# A two-helix minibinder against ribosome-binding factor A

The surface this binder covers on bacterial ribosome-binding factor A runs from a helix near the target's N-terminus, across a loop and neighboring strands, to a helical stretch near its C-terminus. The binder, 79 residues long, lays two helices over it.

Target sequence: MTRRMERVSHAIRDVVSRVILHELGDPRIGFVTVTQVKVAADLRSARVFYSVMGSDAQHRTTERGLRDAASHIQNIVADELDMKFVPRLTFQFDESVGRSLRISHLIEQAKQGRTVEDIEEPPVPPVP

Starting binder: GMSPAERRRFLERLYRRYKQFVKDGPRSLGKDIREYFELVEEGADPRLVALIRRRLIALDEFIRLTAARAERVEREINR

Co-folded model of the target and the binder:
């Protein structure tokens, strides 16, 4: 990732995090944390990874809320960034935090002599 | 939109959830780190050890991110 891509990623993360907190009146989106932003090399698209605190039902409600608000968030980001072209934003649930909360299971399997090939992990739910 | 009172109650709930996570959620992180170093010394599968290490780092980062967001929410409550 280039320095320009890194700067754009950080700027998008900061703006989106603030927008979710301050400017959306949708209560469905309240427990969202933006965890990372990955900008495409051509700077035309960016994936915004997020984590949700709460139940699976709260996650589905939040996902719907973010999907419904995506164009509005995009417009605010475009207005706030001093860029000629603003990447198109998509939102993706970040499973890494949920998997990280289950480190003890992985440690136990390692103590049993298991290898990474012996372990397959399904998608994990949001942070409880 | 939310009314000012509704928004304040929402921010207070958000603040409590973030503070609870920072306080309680990763309480076992220190234990997991010690067990990670034991696995390294015992010669556990290197790729699995690397995966565990990445997840410990990710959890630590998320705790720090959540603490920072709690501070931002607190400032918003007091504005």
């Amino acid at each position: 990732m280039t320095r320009r891509m890194e700067r754009v990623s950080h700027a998008i993360r900061d703006v989106v995090s603030r927008v979710i907190l301050h400017e959306l009146g949708d209560p469905r989106i309240g427990f969202v944390t933006v965890t990372q932003v990955k900008v495409a090399a051509d700077l035309r698209s960016a994936r915004v990874f997020y984590s949700v605190m709460g139940s699976d039902a709260q996650h589905r409600t939040t996902e719907r809320g973010l999907r419904d608000a995506a164009s509005h968030i995009q417009n605010i980001v475009a207005d706030e960034l001093d860029m000629k072209f603003v990447p198109r934003l998509t939102f993706q649930f970040d499973e890494s935090v949920g998997r990280s909360l289950r480190i003890s299971h992985l440690i136990e399997q390692a103590k049993q002599g298991r290898t990474v090939e012996d372990i397959e992990e399904p998608p994990v739910p949001p942070v409880p | 939109g939310m009314s000012p009172a509704e928004r304040r109650r929402f921010l207070e709930r958000l603040y409590r959830r973030y503070k609870q996570f920072v306080k309680d959620g990763p309480r076992s992180l220190g234990k997991d780190i010690r067990e990670y170093f034991e696995l390294v010394e015992e010669g556990a599968d290197p790729r699995l050890v690397a995966l565990i290490r990445r997840r410990l780092i990710a959890l630590d980062e998320f705790i720090r991110l959540t603490a920072a967001r709690a501070e931002r929410v607190e400032r918003e409550i007091n504005r």

Every structure here, and every gain, loss or tie, is a computational estimate rather than a measurement. Each mutant carries replacements in the binder and is compared with the reference, the best design up to that point. The starting binder is the first reference.

## F62Y

Binder F62, in helix 2, lies against target T33, T35, S51, M53, V97 and V127. Tyrosine makes a far poorer predicted binder, and no reliable bound arrangement emerges. It adds only a hydroxyl, so the site may lack the room or the hydrogen-bond partner that this group needs.

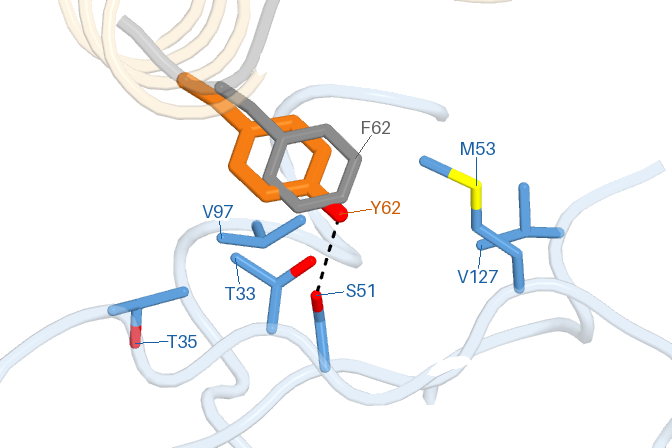
F62Y with target T33, T35, S51, M53 and V97, showing the old side chain in gray, the new in orange and target residues in blue. Each close-up shows one of several predicted models, with close polar atoms joined by dashes; a bond that most other predictions lack is treated as absent in the text.

## F10Q

In helix 1, binder F10 rests on target G30. With glutamine, the mutant is predicted to bind much worse and cannot be placed with confidence. Glycine leaves the target backbone exposed, and a flat ring probably covers it better than a flexible amide.

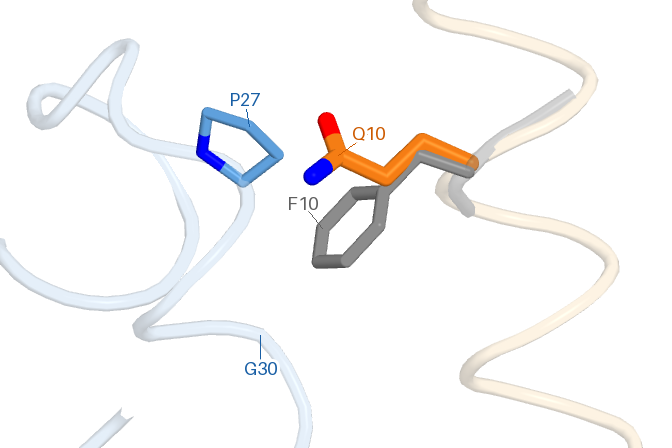
F10Q, laid onto the earlier design's pose, with target P27 and G30.

## R69Q

Binder R69, in helix 2, touches target T33. The glutamine mutant is a better predicted binder and becomes the reference. Q69 sits against target S17 and hydrogen-bonds to its backbone, while binder R7 gains a bond to the backbone of target L21. A shorter, neutral side chain that both donates and accepts hydrogen bonds seems to suit this spot.

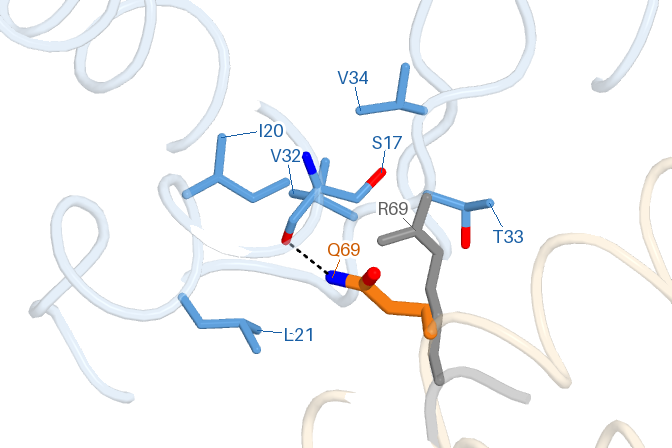
R69Q with target S17, L21, V32 and T33.

## E35L+R55K

Binder E35, in helix 1, touches target I107 and forms a salt bridge with K111. Binder R55, in helix 2, lies along target R99, S100, I103 and L106 and pairs with E121. Predicted binding is worse, with no dependable placement. Leucine cannot form a salt bridge, and lysine lacks arginine's reach and flat tip; either could be responsible.

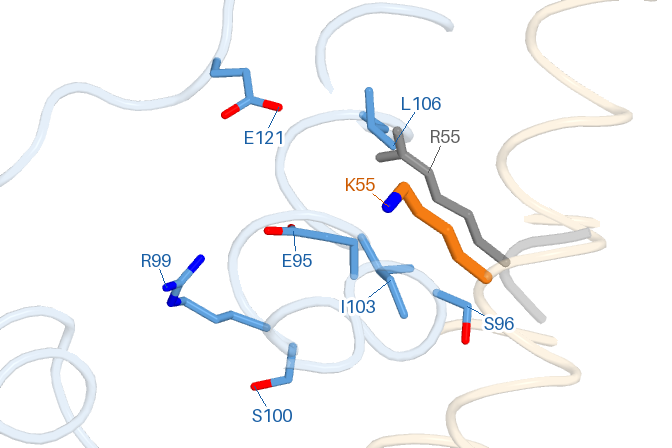
R55K with target R99, S100, I103, L106 and E121.

## M2Y+R72K

Binder M2, in the N-terminal loop, contacts target G25 and P27. Binder R72, in helix 2, leans on target S17 and R18 and pairs with D14. This mutant is a much poorer predicted binder. Its position on the target is uncertain, so contacts cannot show whether the stiffer tyrosine or the shorter lysine is at fault.

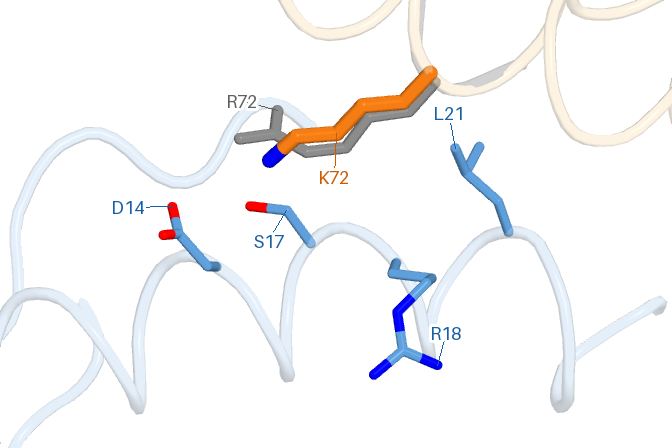
R72K with target D14, S17, R18 and L21.

## L14G

Binder L14, in helix 1, presses against target F31. Glycine is predicted to bind better and is carried forward. G14 hardly reaches that ring, but binder F10 regains contact with target G30, and binder Y18 bonds to target T33. Glycine usually destabilizes helices, yet the space it frees here may let its neighbors settle around target F31.

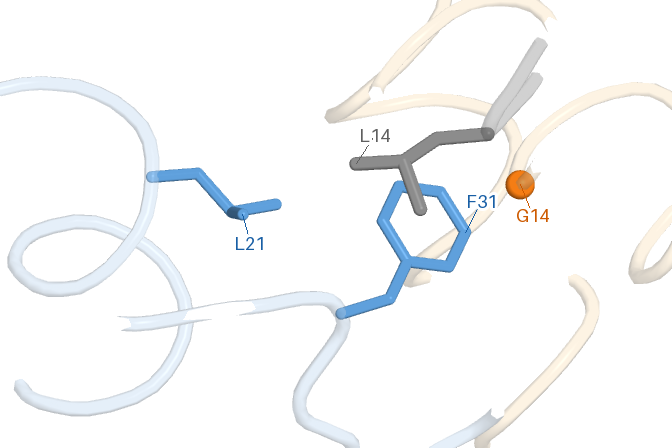
L14G with target L21 and F31.

## F10W+E12L

Binder F10 sits on target G30, while E12, also in helix 1, has no lasting target contact. The pair leaves predicted binding about the same and is not kept. W10 reaches target L21 and F31, and L12 stays clear of the target. The larger ring appears to be tolerated, though opposing effects could be cancelling.

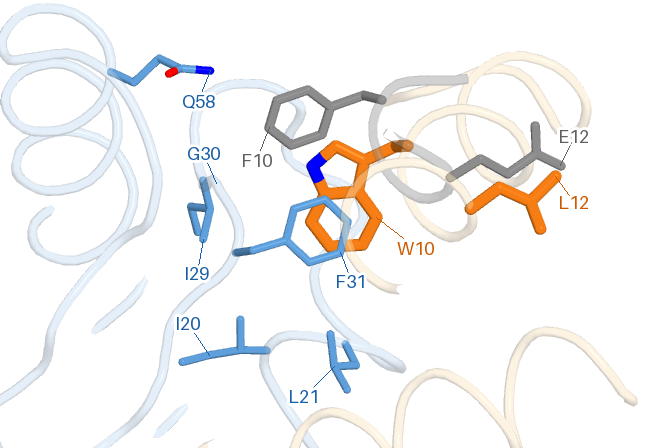
F10W+E12L with target L21, G30 and F31.

## Y18F

Binder Y18, in helix 1, contacts target F31 and M53 and hydrogen-bonds to T33 and the F31 backbone. Phenylalanine is a comparable predicted binder, so the reference stands. F18 keeps the ring contacts, and binder T66 now bonds to target T33, perhaps compensating for the missing hydroxyl.

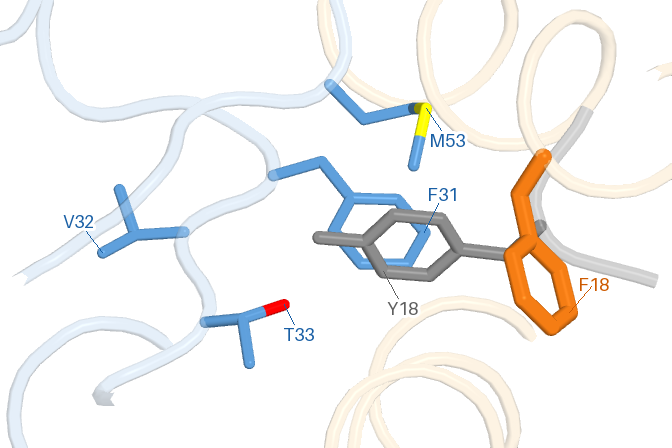
Y18F with target F31, T33 and M53.

## E61I

Binder E61, in helix 2, forms a salt bridge with target R13. The isoleucine mutant is predicted to bind worse. I61 has no persistent target contact, so losing the charge pair is a plausible cause, although contacts elsewhere also shift.

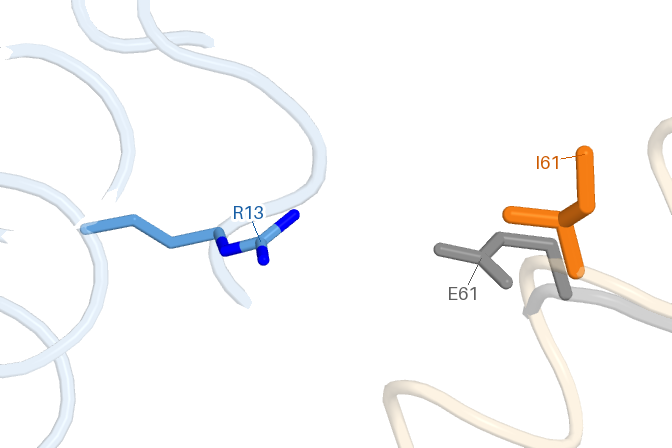
E61I with target R13.

## F10W+R13E

Binder F10 still rests on target G30, and the binder's own R13, in helix 1, has no regular partner on the target. Together these replacements give a better predicted binder, the new reference. W10 contacts target L21 and F31 and bonds to the I29 backbone, while binder E13 lies against target F31. Fuller coverage of this loop may explain the gain. The tie for F10W+E12L hints that E13 contributes, but neither replacement is tested alone.

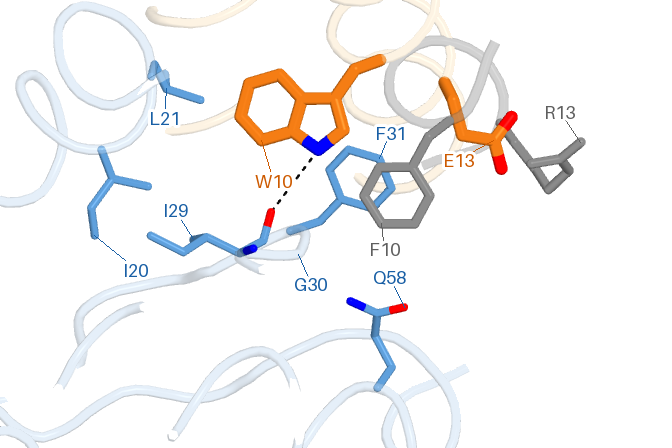
F10W+R13E with target L21, I29, G30 and F31.

## R17Y+I52V

Binder R17, in helix 1, lies across target F31 and M53. Binder I52, in helix 2, meets target I103, L106 and I107. The mutant is predicted to bind far worse. Y17 only grazes target M53, V52 no longer reaches target I103, and binder E35 loses its salt bridge. Packing thins in both regions, and either replacement could account for the drop.

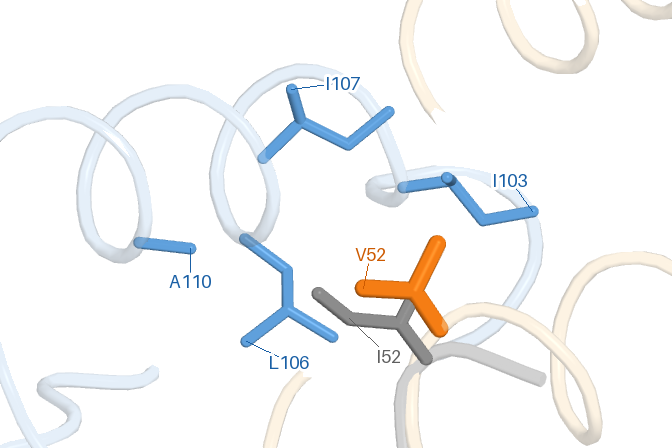
I52V with target I103, L106 and I107.

## D32H+E35Y

Binder D32, in helix 1, touches target I103 and I107 and hydrogen-bonds to S104; binder E35 contacts target I107 and pairs with K111. The result is a poorer predicted binder. Both new rings touch the same target residues, but the hydrogen bond and salt bridge disappear, suggesting that packing alone does not substitute for these polar interactions.

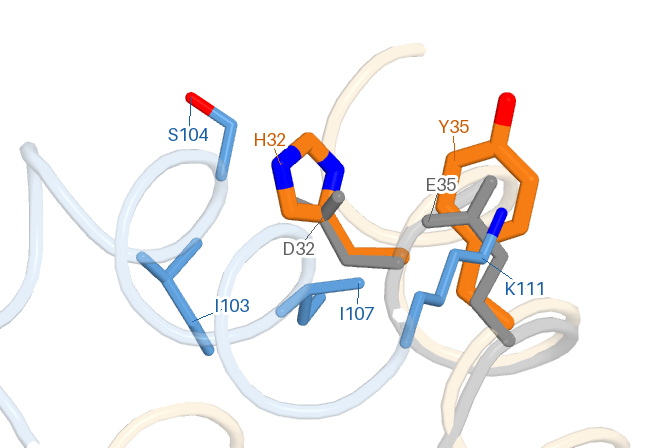
D32H+E35Y with target I103, S104, I107 and K111.

## D32Q

Here binder D32, beside target I103, S104 and I107, changes alone. Glutamine is predicted to bind worse, even though it preserves those contacts and the hydrogen bond. Local contacts do not explain this. The lost charge or extra length may matter, as binder R17, F21 and E35 each lose some packing.

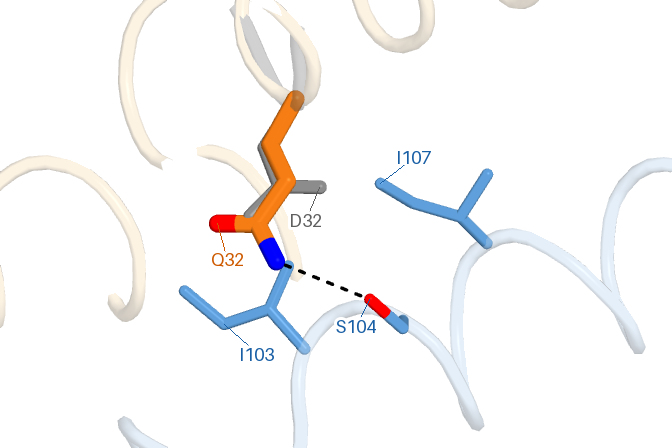
D32Q with target I103, S104 and I107.

## F62R

In the current reference, binder F62 covers target T33, T35, S51 and V97. Arginine makes a poorer predicted binder. R62 hydrogen-bonds to target S51 and still touches V97, but leaves both threonines. One polar bond probably cannot repay the loss of a broad nonpolar face.

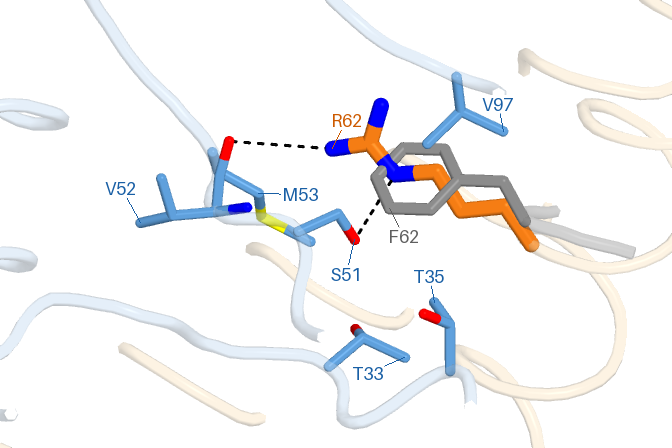
F62R with target T33, T35, S51 and V97.

## Y18F on the current reference

With W10 and E13 present, binder Y18 still contacts target F31 and M53, but bonds to the V32 backbone instead of T33. This time phenylalanine is predicted to bind better, and it joins the reference. The ring contacts remain, while binder T66 bonds to target T33 and binder Q69 to the target V32 backbone. Removing the hydroxyl may free this strand for other partners. The earlier tie shows that a replacement's predicted effect can depend on its surroundings.

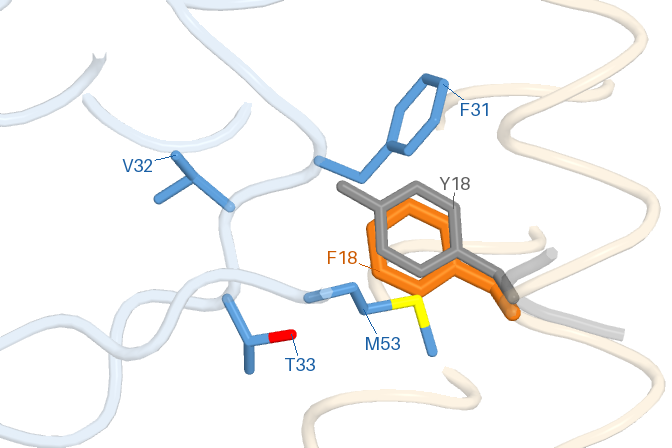
Y18F with target F31, V32, T33 and M53.

## A68E

Binder A68, in helix 2, makes no consistent target contact. Glutamate is an equivalent predicted binder and is not adopted. E68 does form a salt bridge with target R13, but exposed charge pairs often gain little because water already solvates both partners well.

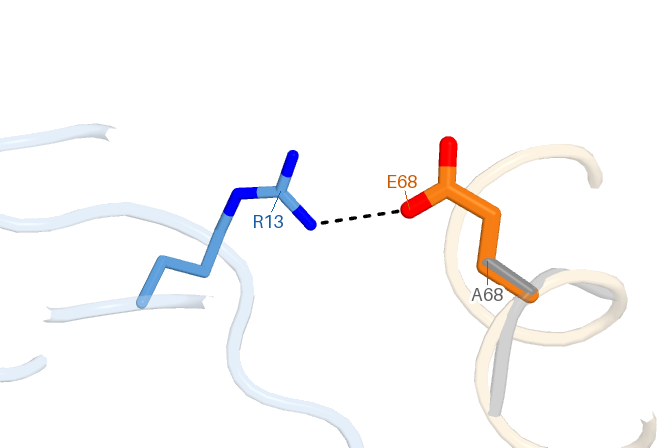
A68E with target R13.

## F62L

Binder F62 again starts out spanning target T33, T35, S51 and V97. With leucine, the design is predicted to bind worse. L62 keeps target T33 and V97 but misses T35 and S51. Taken with tyrosine and arginine, this suggests that the site needs phenylalanine's breadth as well as its nonpolar character.

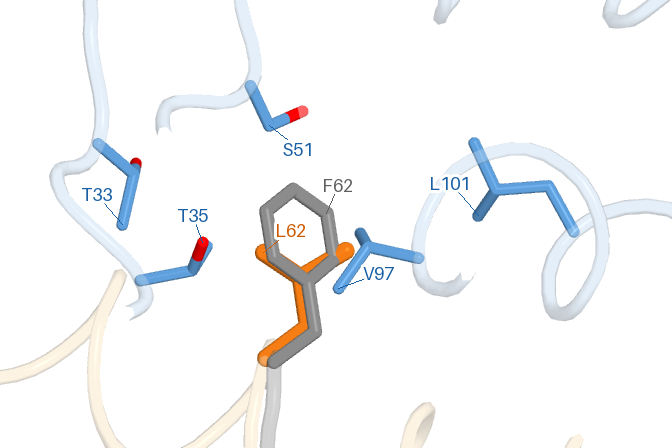
F62L with target T33, T35, S51 and V97.

## D32Q+L48F

Binder D32 touches target I103 and I107, and binder L48, in helix 2, nestles among target L106, A110 and I119. The mutant is a poorer predicted binder. Q32 bonds to target S104, and F48 reaches additional target residues, including R114, T115 and V116, but binder D45 loses its hold on the latter two. The ring may crowd that region, though D32Q is unfavorable alone and could explain the result.

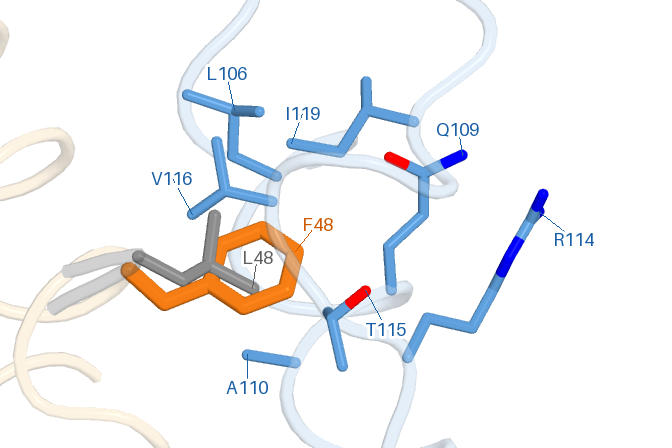
L48F with target L106, A110, T115, V116 and I119.

## G14L

Binder G14 only brushes target F31. Restoring leucine gives a poorer predicted binder, so glycine stays. L14 contacts target G30 and F31, but binder W10 loses target F31 and binder R17 loses target M53. This agrees with L14G: bulk here appears to displace useful neighbors.

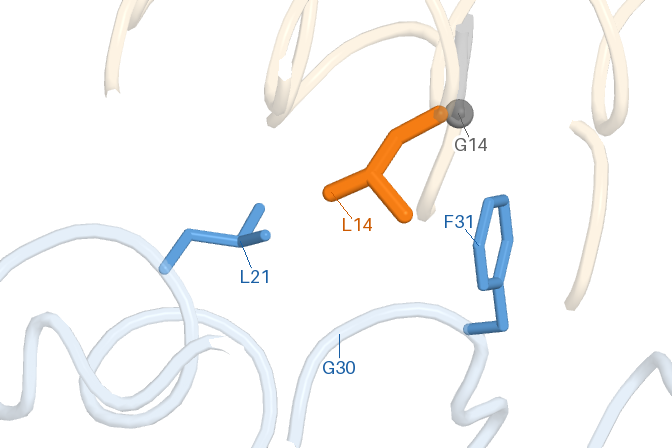
G14L with target G30 and F31.

## The resulting design

The best design overall carries F10W+R13E+L14G+Y18F+R69Q. It is a far better predicted binder than the start, and its interface is modelled with confidence.

Final binder: GMSPAERRRWLEEGYRRFKQFVKDGPRSLGKDIREYFELVEEGADPRLVALIRRRLIALDEFIRLTAAQAERVEREINR

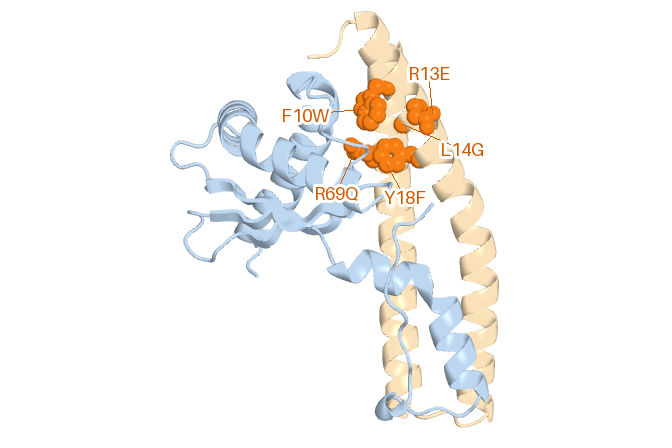
The final complex, with the target in pale blue, the binder in pale orange and side chains that differ from the start as orange spheres.

## What this target wants

Around target F31 and M53, the predictions favor aromatic rings at binder positions 10 and 18, with glycine leaving room at 14. The W10 and E13 pair and the long side chain of binder R17 complete this patch. On the target's strands, phenylalanine at binder 62 outperforms every alternative tried, and glutamine at 69 supplies backbone hydrogen bonds.

Along target I103, L106, I107 and A110, the favored design keeps aliphatic binder residues L48 and I52, flanked by D32. It also retains binder E35, R55 and R72 opposite target K111, E121 and D14. Of these, only D32 is changed alone, so the evidence for the others is less direct. Binder E61 also seems worth keeping.

The predictions argue against glutamine at binder 10 or 32, leucine at 14, isoleucine at 61, and polar groups or a smaller side chain at 62. They also caution against adding contacts for their own sake, since a new one may bring little or push a neighbor out of place.